Target: a response regulatory domain-containing protein from Actinomycetota.

Target sequence: MPAGCPRCDPGHMLRCMIVDDSSYFLNAARCLLEGEGIMVVSVASDSAQALQQATQLRPDIALVDIDLGSESGLELAERLRHEAGPSPPPVILISSHAEDEYADLIVASPALGFLAKTALSSGAIHDLLARRDDGHRDAPVTEPPER

Starting minibinder: SRRERLRRENDEEVKEKFRELKERVREMGNLDGIPKDEKEFEDIYIFKALLFKVFLLDRARAGESEEVLEVMGEVFEDYMERFAENFRERMRRQ

Modelled complex:
Amino acid sequence: MPAGCPRCDPGHMLRCMIVDDSSYFLNAARCLLEGEGIMVVSVASDSAQALQQATQLRPDIALVDIDLGSESGLELAERLRHEAGPSPPPVILISSHAEDEYADLIVASPALGFLAKTALSSGAIHDLLARRDDGHRDAPVTEPPER
Amino acid sequence: SRRERLRRENDEEVKEKFRELKERVREMGNLDGIPKDEKEFEDIYIFKALLFKVFLLDRARAGESEEVLEVMGEVFEDYMERFAENFRERMRRQ
């Protein structure tokens, strides 16, 4: 039973890491998410910072900008999956552009999903997390039928 | 309607709420400058959009009526459309 999981412990505040090379976005996003009850435990402006912080802080989720300047957020999502320790955070890719510009790349990536930066909200993040948790295929019966 | 939005945009209550937003933006960083290229435009656009969401959330928690919040959202969307159109026009003139 994973301790500190918002789905498993309703009183737990979601711990979020944001990776983006725009200080304007980082400041506004922190203000928005913390105002909605998501704790921004770290911000990073490049992949090296993000990998170190994900390993050390063990966030519940990472928001990763697809365009990190000279670096790719898609590549960082792969690296977080494989290099951020035994329980890497799920990644939501973010961009100043609409999802349809990245659709094929997002599908191919290990990311949980995508959010346009202007659509960022606590609800959007929780909806994406809920899809991962509800993506299981239920067994047909929880109460067996009589014979 | 478009006519209703123009009347609401000039409403004194709505104007006062946007003055408060400007003060909040000033405290968090000042992006009053005119964007000079596409990258700066995108940064400013997103910054404004997110800070407006913060402002609306704060107003909702302070008990602002849902009707006023809805009108403020409509006025802000019109403002953002004009901001984007003004930028595109400046780029064409260059």

All structures and outcomes here were computed rather than measured, and real binding may differ.

## Variant 1

Changing binder Asp37 to Ser, Ile46 to Thr and Val54 to Ala was predicted to impair binding greatly. Position 46 traded target Ser96 for Thr118, while the smaller Ala54 kept target Leu32 but no longer reached Cys31. Binder Glu42 also lost its hydrogen bond to target Ser96. Position 37 had no steady contact, so reduced nonpolar packing seemed the likelier cause. The starting design remained the current lead.

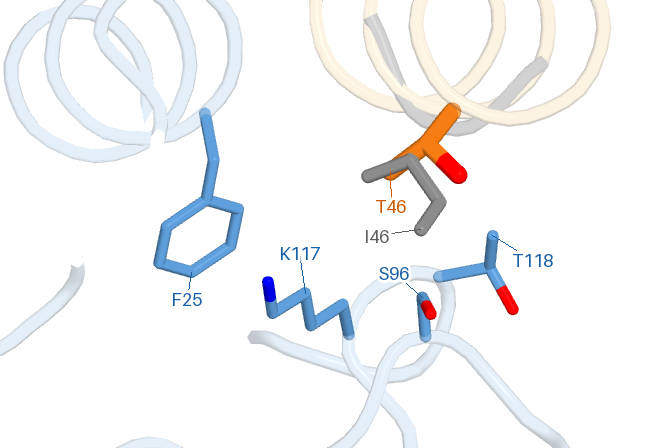
Ile46 to Thr near target Ser96, Lys117 and Thr118, with the old side chain gray, the new one orange and target residues blue. Each close-up shows one of several predicted models, with close polar atoms joined by dashes; only those that persist from model to model count as bonds in the text.

## Variant 2

Ile46 to Leu, Leu51 to Asp and Arg61 to Glu severely impaired predicted binding. The binder could not be placed reliably on the target. Leu51 had rested against target Ala28, where burying a carboxylate could be costly, but that substitution was not tested alone.

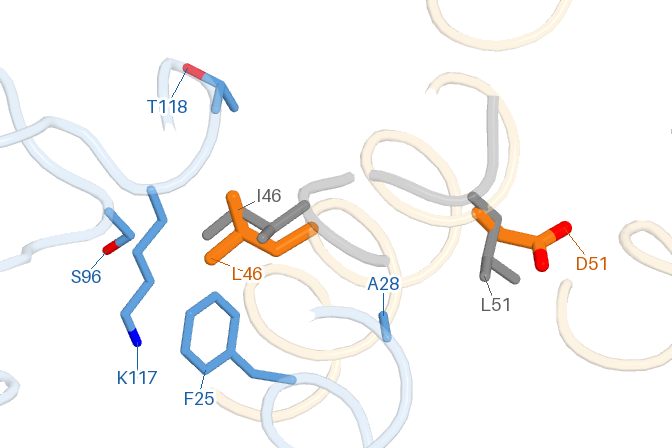
Ile46 to Leu and Leu51 to Asp, with target Ala28, Ser96 and Lys117.

## Variant 3

Together, Ile46 to Val, Ala49 to Val and Leu57 to Arg were predicted to improve binding. Val46 kept target Ser96 and Lys117 and added Phe25. Val49 packed against target Thr118, which alanine had only grazed. Where Leu57 had touched target Glu36, Arg57 lay against Gly35 and hydrogen-bonded to the Leu32 backbone. A closer fit and the new hydrogen bond plausibly outweighed the lost contact between binder Lys53 and target Leu32. This became the current lead.

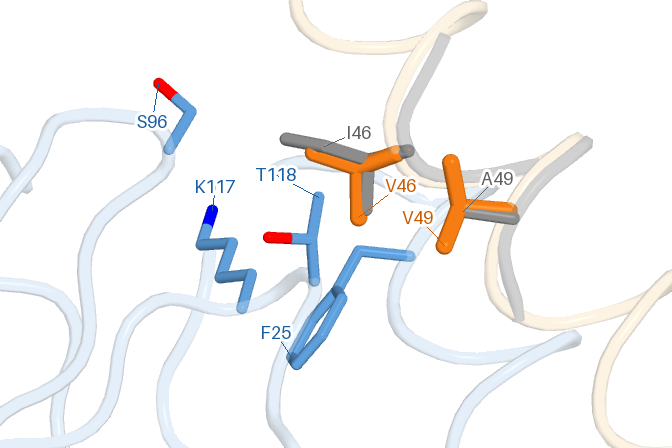
Ile46 to Val and Ala49 to Val, with target Phe25, Ser96, Lys117 and Thr118.

## Variant 4

Arg61 to Lys with Ala62 to Arg left predicted binding essentially unchanged. Lys61 gave up arginine's hydrogen bond to the target Gly35 backbone, suggesting that this bond was dispensable here. Position 62 had no steady contact in either form. Neither substitution was kept.

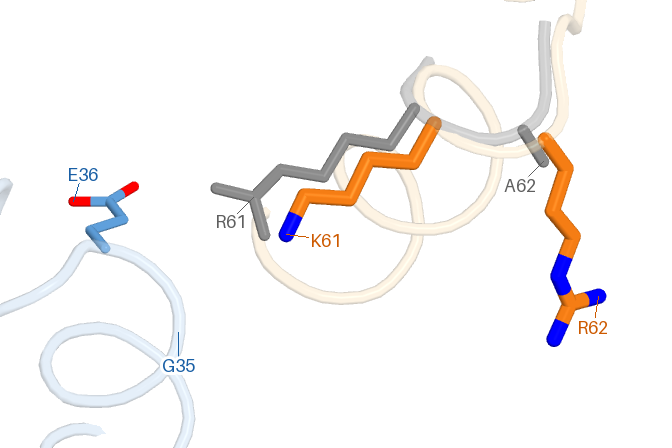
Arg61 to Lys and Ala62 to Arg, with target Gly35 and Glu36.

## Variant 5

The substitutions Phe47 to His and Val49 to Asp were predicted to impair binding. His47 gained a hydrogen bond to the target Tyr24 backbone but lost Ala28. Asp49 still met target Thr118, probably at the cost of stripping water from its charge. Binder Ile44 also lost target Tyr24, and binder Lys53 its bond to the target Leu120 backbone.

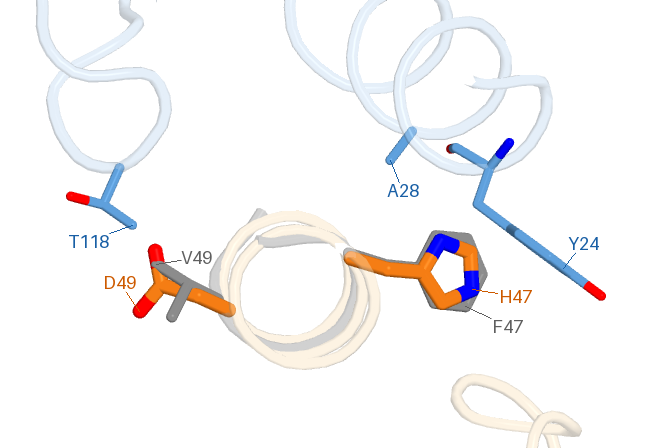
Phe47 to His and Val49 to Asp, with target Tyr24, Ala28 and Thr118.

## Variant 6

With Phe47 to Tyr, Val54 to Leu and Arg57 to Lys, predicted binding was impaired. Positions 47 and 54 kept their partners, while Lys57 exchanged the hydrogen bond to the target Leu32 backbone for a salt bridge with Glu36. Binder Leu51 came away from target Ala28, perhaps because bulkier neighbors held the helix off the surface.

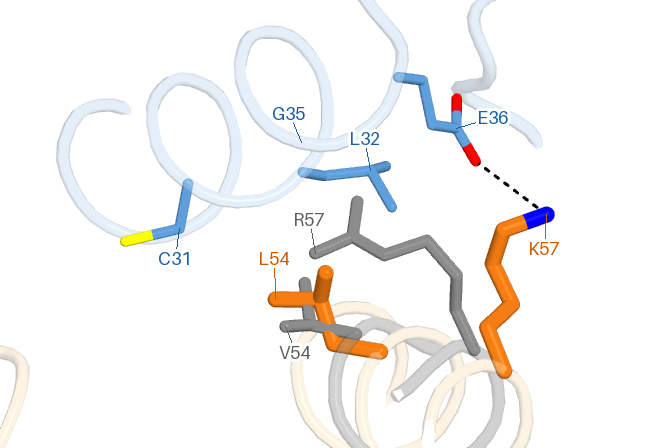
Arg57 to Lys and Val54 to Leu, with target Cys31, Leu32 and Glu36.

## Variant 7

Arg24 to Lys and Glu74 to Asp made no appreciable difference to predicted binding. These sites, in the binder's first and third helices, kept their charges and had no steady target contact before or after. The current lead stood.

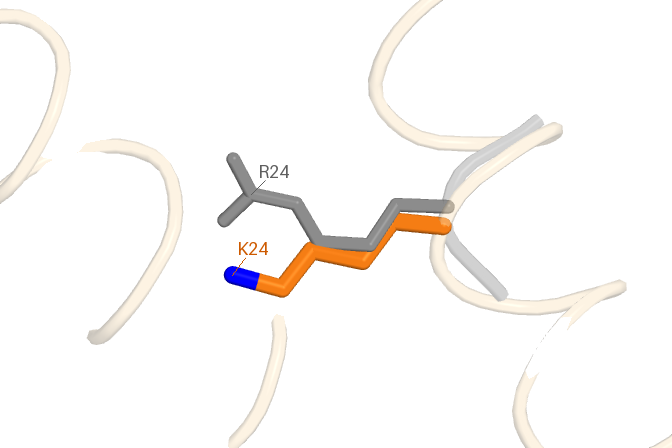
Binder Arg24 to Lys, with no target residue close enough to draw.

## Variant 8

Combining Asn30 to Ser, Ile44 to Lys and Val54 to Leu was predicted to impair binding. Target Tyr24 lost its packing with binder Ile44 and a faint contact from loop residue Asn30; Lys44 only brushed it. Leu54 still met target Cys31 and Leu32. Poorer cover of the tyrosine ring or crowding at position 54 may have outweighed a new salt bridge from binder Arg57 to target Glu36.

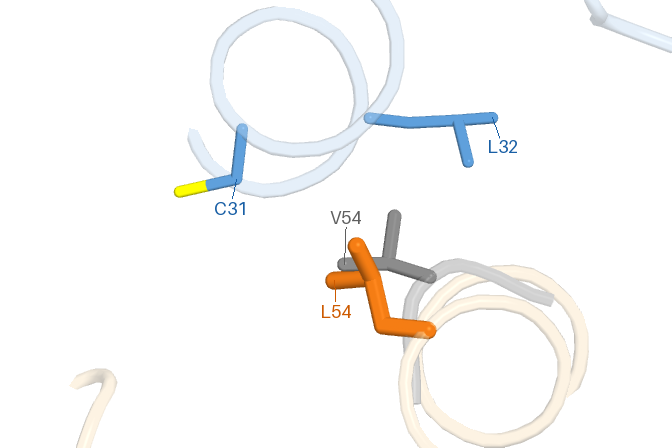
Val54 to Leu near target Cys31 and Leu32, with the old binder laid onto the new pose.

## Variant 9

Arg19 to Glu and Ile34 to Lys were predicted to improve binding. Neither site, one in the binder's first helix and one in a loop, steadily touched the target before or after, and binder Met28 lost contact with target Asn27. The contacts did not explain the gain. Both substitutions were carried into the current lead.

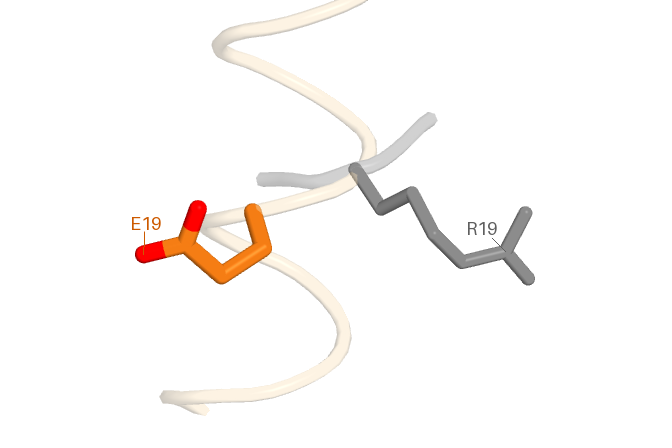
Binder Arg19 to Glu, with no target residue in drawing range.

## Variant 10

A variant carrying Arg61 to Lys, Glu66 to Arg and Glu77 to Asp showed impaired predicted binding. Lys61 again lost the bond to target Gly35. Since variant 4 had tolerated that loss, the two substitutions in the binder's third helix may have contributed, although neither site made steady target contact.

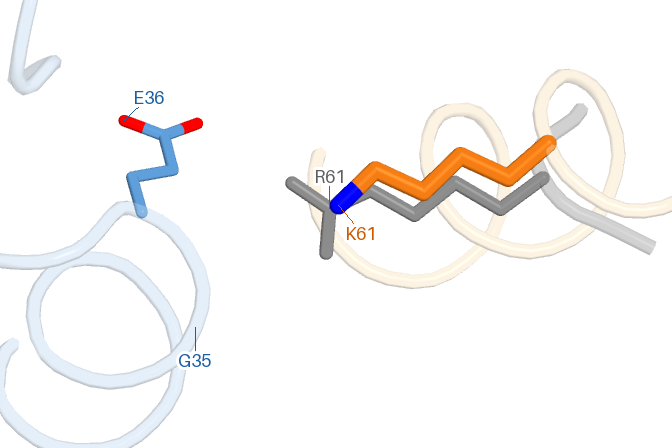
Arg61 to Lys beside target Gly35 and Glu36.

## Variant 11

Leu50 to Val, Arg57 to Ile and Arg61 to Gln were predicted to impair binding sharply. The shorter Val50 touched target Ala28 and Leu32 but lost Phe25. Ile57 could supply neither the hydrogen bond to target Leu32 nor the salt bridge to Glu36 that arginine made in the current lead. Gln61 only skimmed target Gly35, and binder Glu42 lost its bond to target Ser96. These losses along the helix probably added up.

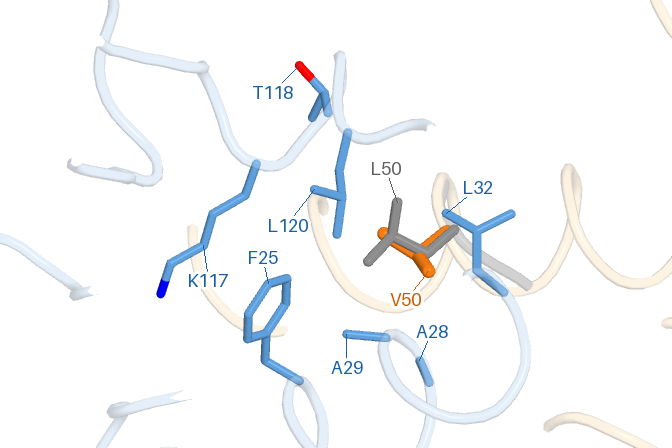
Leu50 to Val among target Phe25, Ala28 and Leu32.

## Variant 12

Swapping Glu77 to Asp and Asp78 to Glu impaired predicted binding. Both third-helix sites lacked steady target contacts, although binder Asp43 lost its packing against target Tyr24. Glu77 to Asp had also featured in variant 10, but the contacts offered no direct explanation.

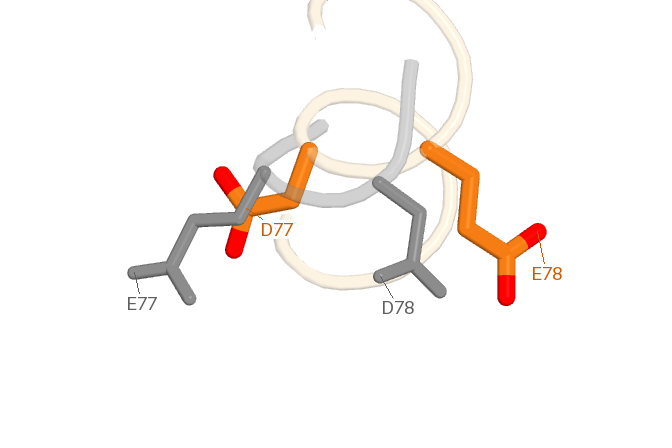
Glu77 to Asp and Asp78 to Glu, with no target residue near enough to show.

## Variant 13

Glu42 to Asn, Val49 to Asn and Val54 to Leu were predicted to impair binding substantially. The shorter, neutral Asn42 lost glutamate's hydrogen bonds to target Ser96 and His97, a likely contributor. Asn49 put a polar amide against target Thr118 where valine had packed. Leu54 kept target Cys31 and Leu32, yet all three variants containing it fared worse, hinting that the site suited a smaller residue.

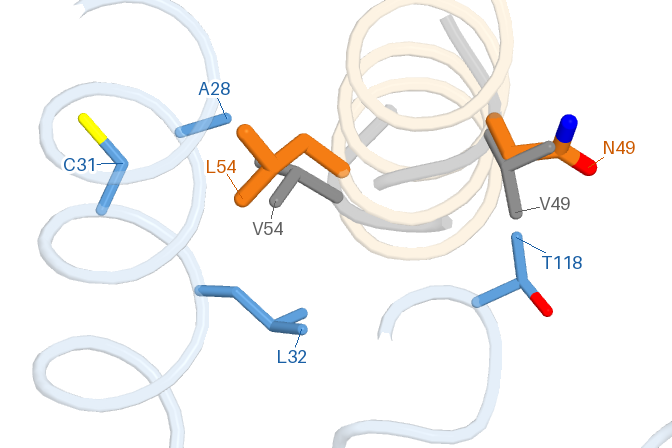
Val54 to Leu and Val49 to Asn, with target Cys31, Leu32 and Thr118.

## Variant 14

After Leu50 to Tyr and Arg61 to Ser, predicted binding was greatly impaired. No dependable binding arrangement emerged. Leu50 had fitted against target Phe25 and Ala28, where a large ring with a hydroxyl may not have had room. This seemed a likelier cause than losing the bond from Arg61 to target Gly35.

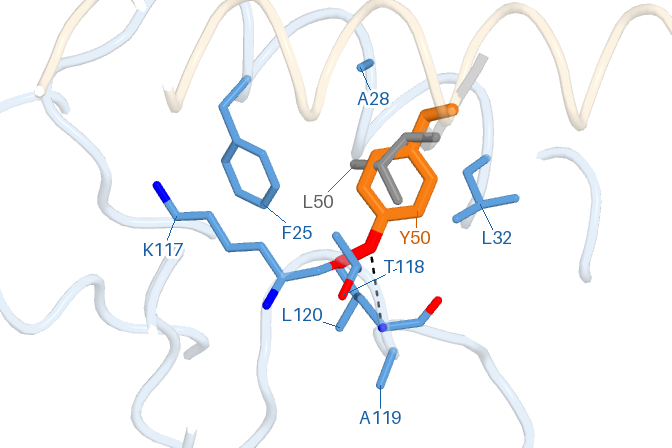
Leu50 to Tyr, with target Phe25, Ala28, Leu32 and Thr118.

## Variant 15

Lys53 to Glu, Arg57 to Trp and Arg61 to Asn were predicted to impair binding severely. The binder's placement became uncertain, so new contacts could not be assigned. The three original side chains had hydrogen-bonded to the target backbone at Thr118, Leu32 and Gly35, respectively. Replacing these long, positive donors together probably removed much of the polar anchoring.

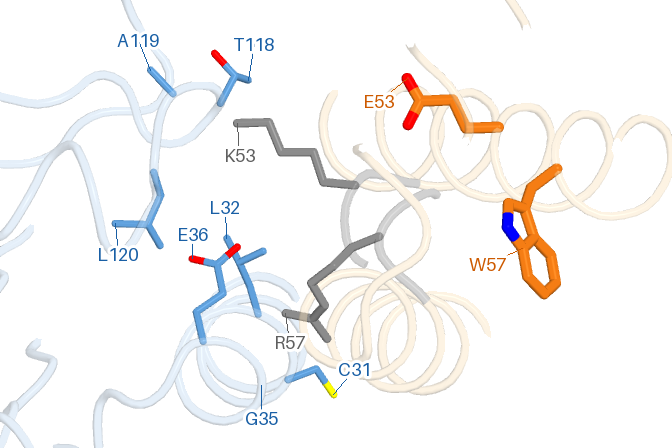
Arg57 to Trp and Lys53 to Glu, laid onto the earlier design's pose near target Leu32, Glu36 and Thr118.

## Variant 16

Introducing Asp43 to Leu, Leu50 to Tyr and Val54 to Met strongly impaired predicted binding. As with the other Tyr50 variant, the complex could not be modelled with confidence. Crowding near target Phe25 and Ala28 was again plausible, though the substitutions facing target Tyr24, Cys31 and Leu32 could also have mattered.

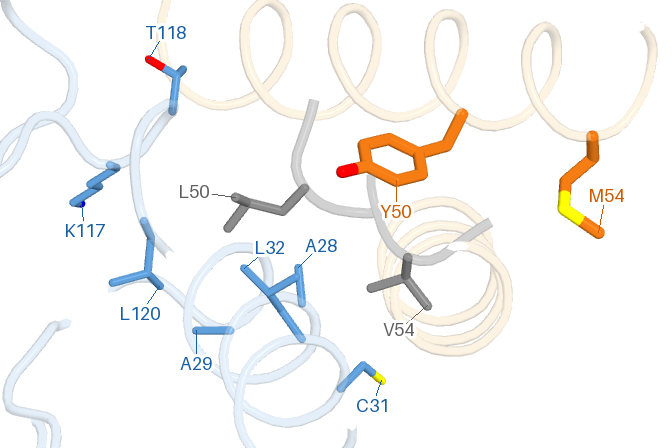
Leu50 to Tyr and Val54 to Met, laid onto the earlier design's pose near target Ala28, Cys31 and Leu32.

## Variant 17

The pair Glu42 to Thr and Asp43 to Met was predicted to impair binding. Met43 preserved packing against target Tyr24, but Thr42 scarcely reached Ser96 and bonded to neither it nor His97. As in variant 13, glutamate's reach and charge appeared useful beside this target loop.

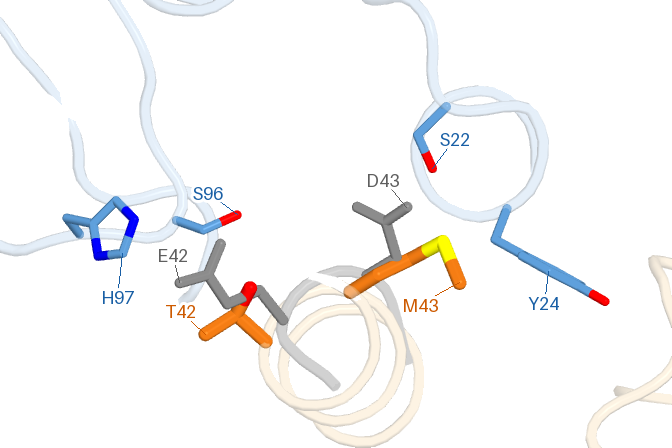
Asp43 to Met and Glu42 to Thr, with target Tyr24, Ser96 and His97.

## Final design and target preferences

Variant 9 was the best design, with predicted binding greatly improved over the start. It carried Arg19 to Glu, Ile34 to Lys, Ile46 to Val, Ala49 to Val and Leu57 to Arg.

Final sequence: SRRERLRRENDEEVKEKFEELKERVREMGNLDGKPKDEKEFEDIYVFKVLLFKVFLRDRARAGESEEVLEVMGEVFEDYMERFAENFRERMRRQ

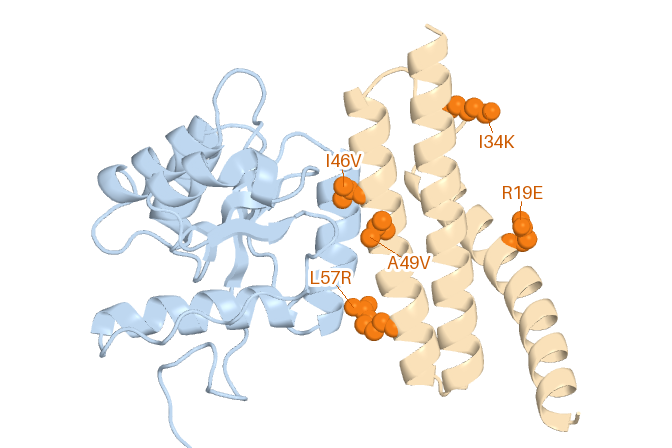
The final complex, with the target pale blue, the binder pale orange and side chains that differ from the start as orange spheres.

The predictions favored an interface carried by the binder's second helix, with a closely fitted nonpolar center. This placed Val46 against target Phe25, Ser96 and Lys117, Tyr45 and Val49 against target Thr118, and Val54 against target Cys31 and Leu32. Binder Ile44, Phe47, Leu50 and Leu51 covered the target patch of Tyr24, Phe25 and Ala28.

Around that center, long, charged side chains were favored: Glu42 for target Ser96 and His97, Lys53 for the target Thr118 backbone, and Arg57 for the target Leu32 backbone and Glu36. The bond from binder Arg61 to target Gly35 appeared less important.

The predictions disfavored designs with polar or charged replacements in the nonpolar center, a shorter side chain at binder position 42, size changes at 50 or 54, or loss of Arg57. Because substitutions always came in groups, these preferences remained inferences, and sites away from the interface also shifted predicted binding.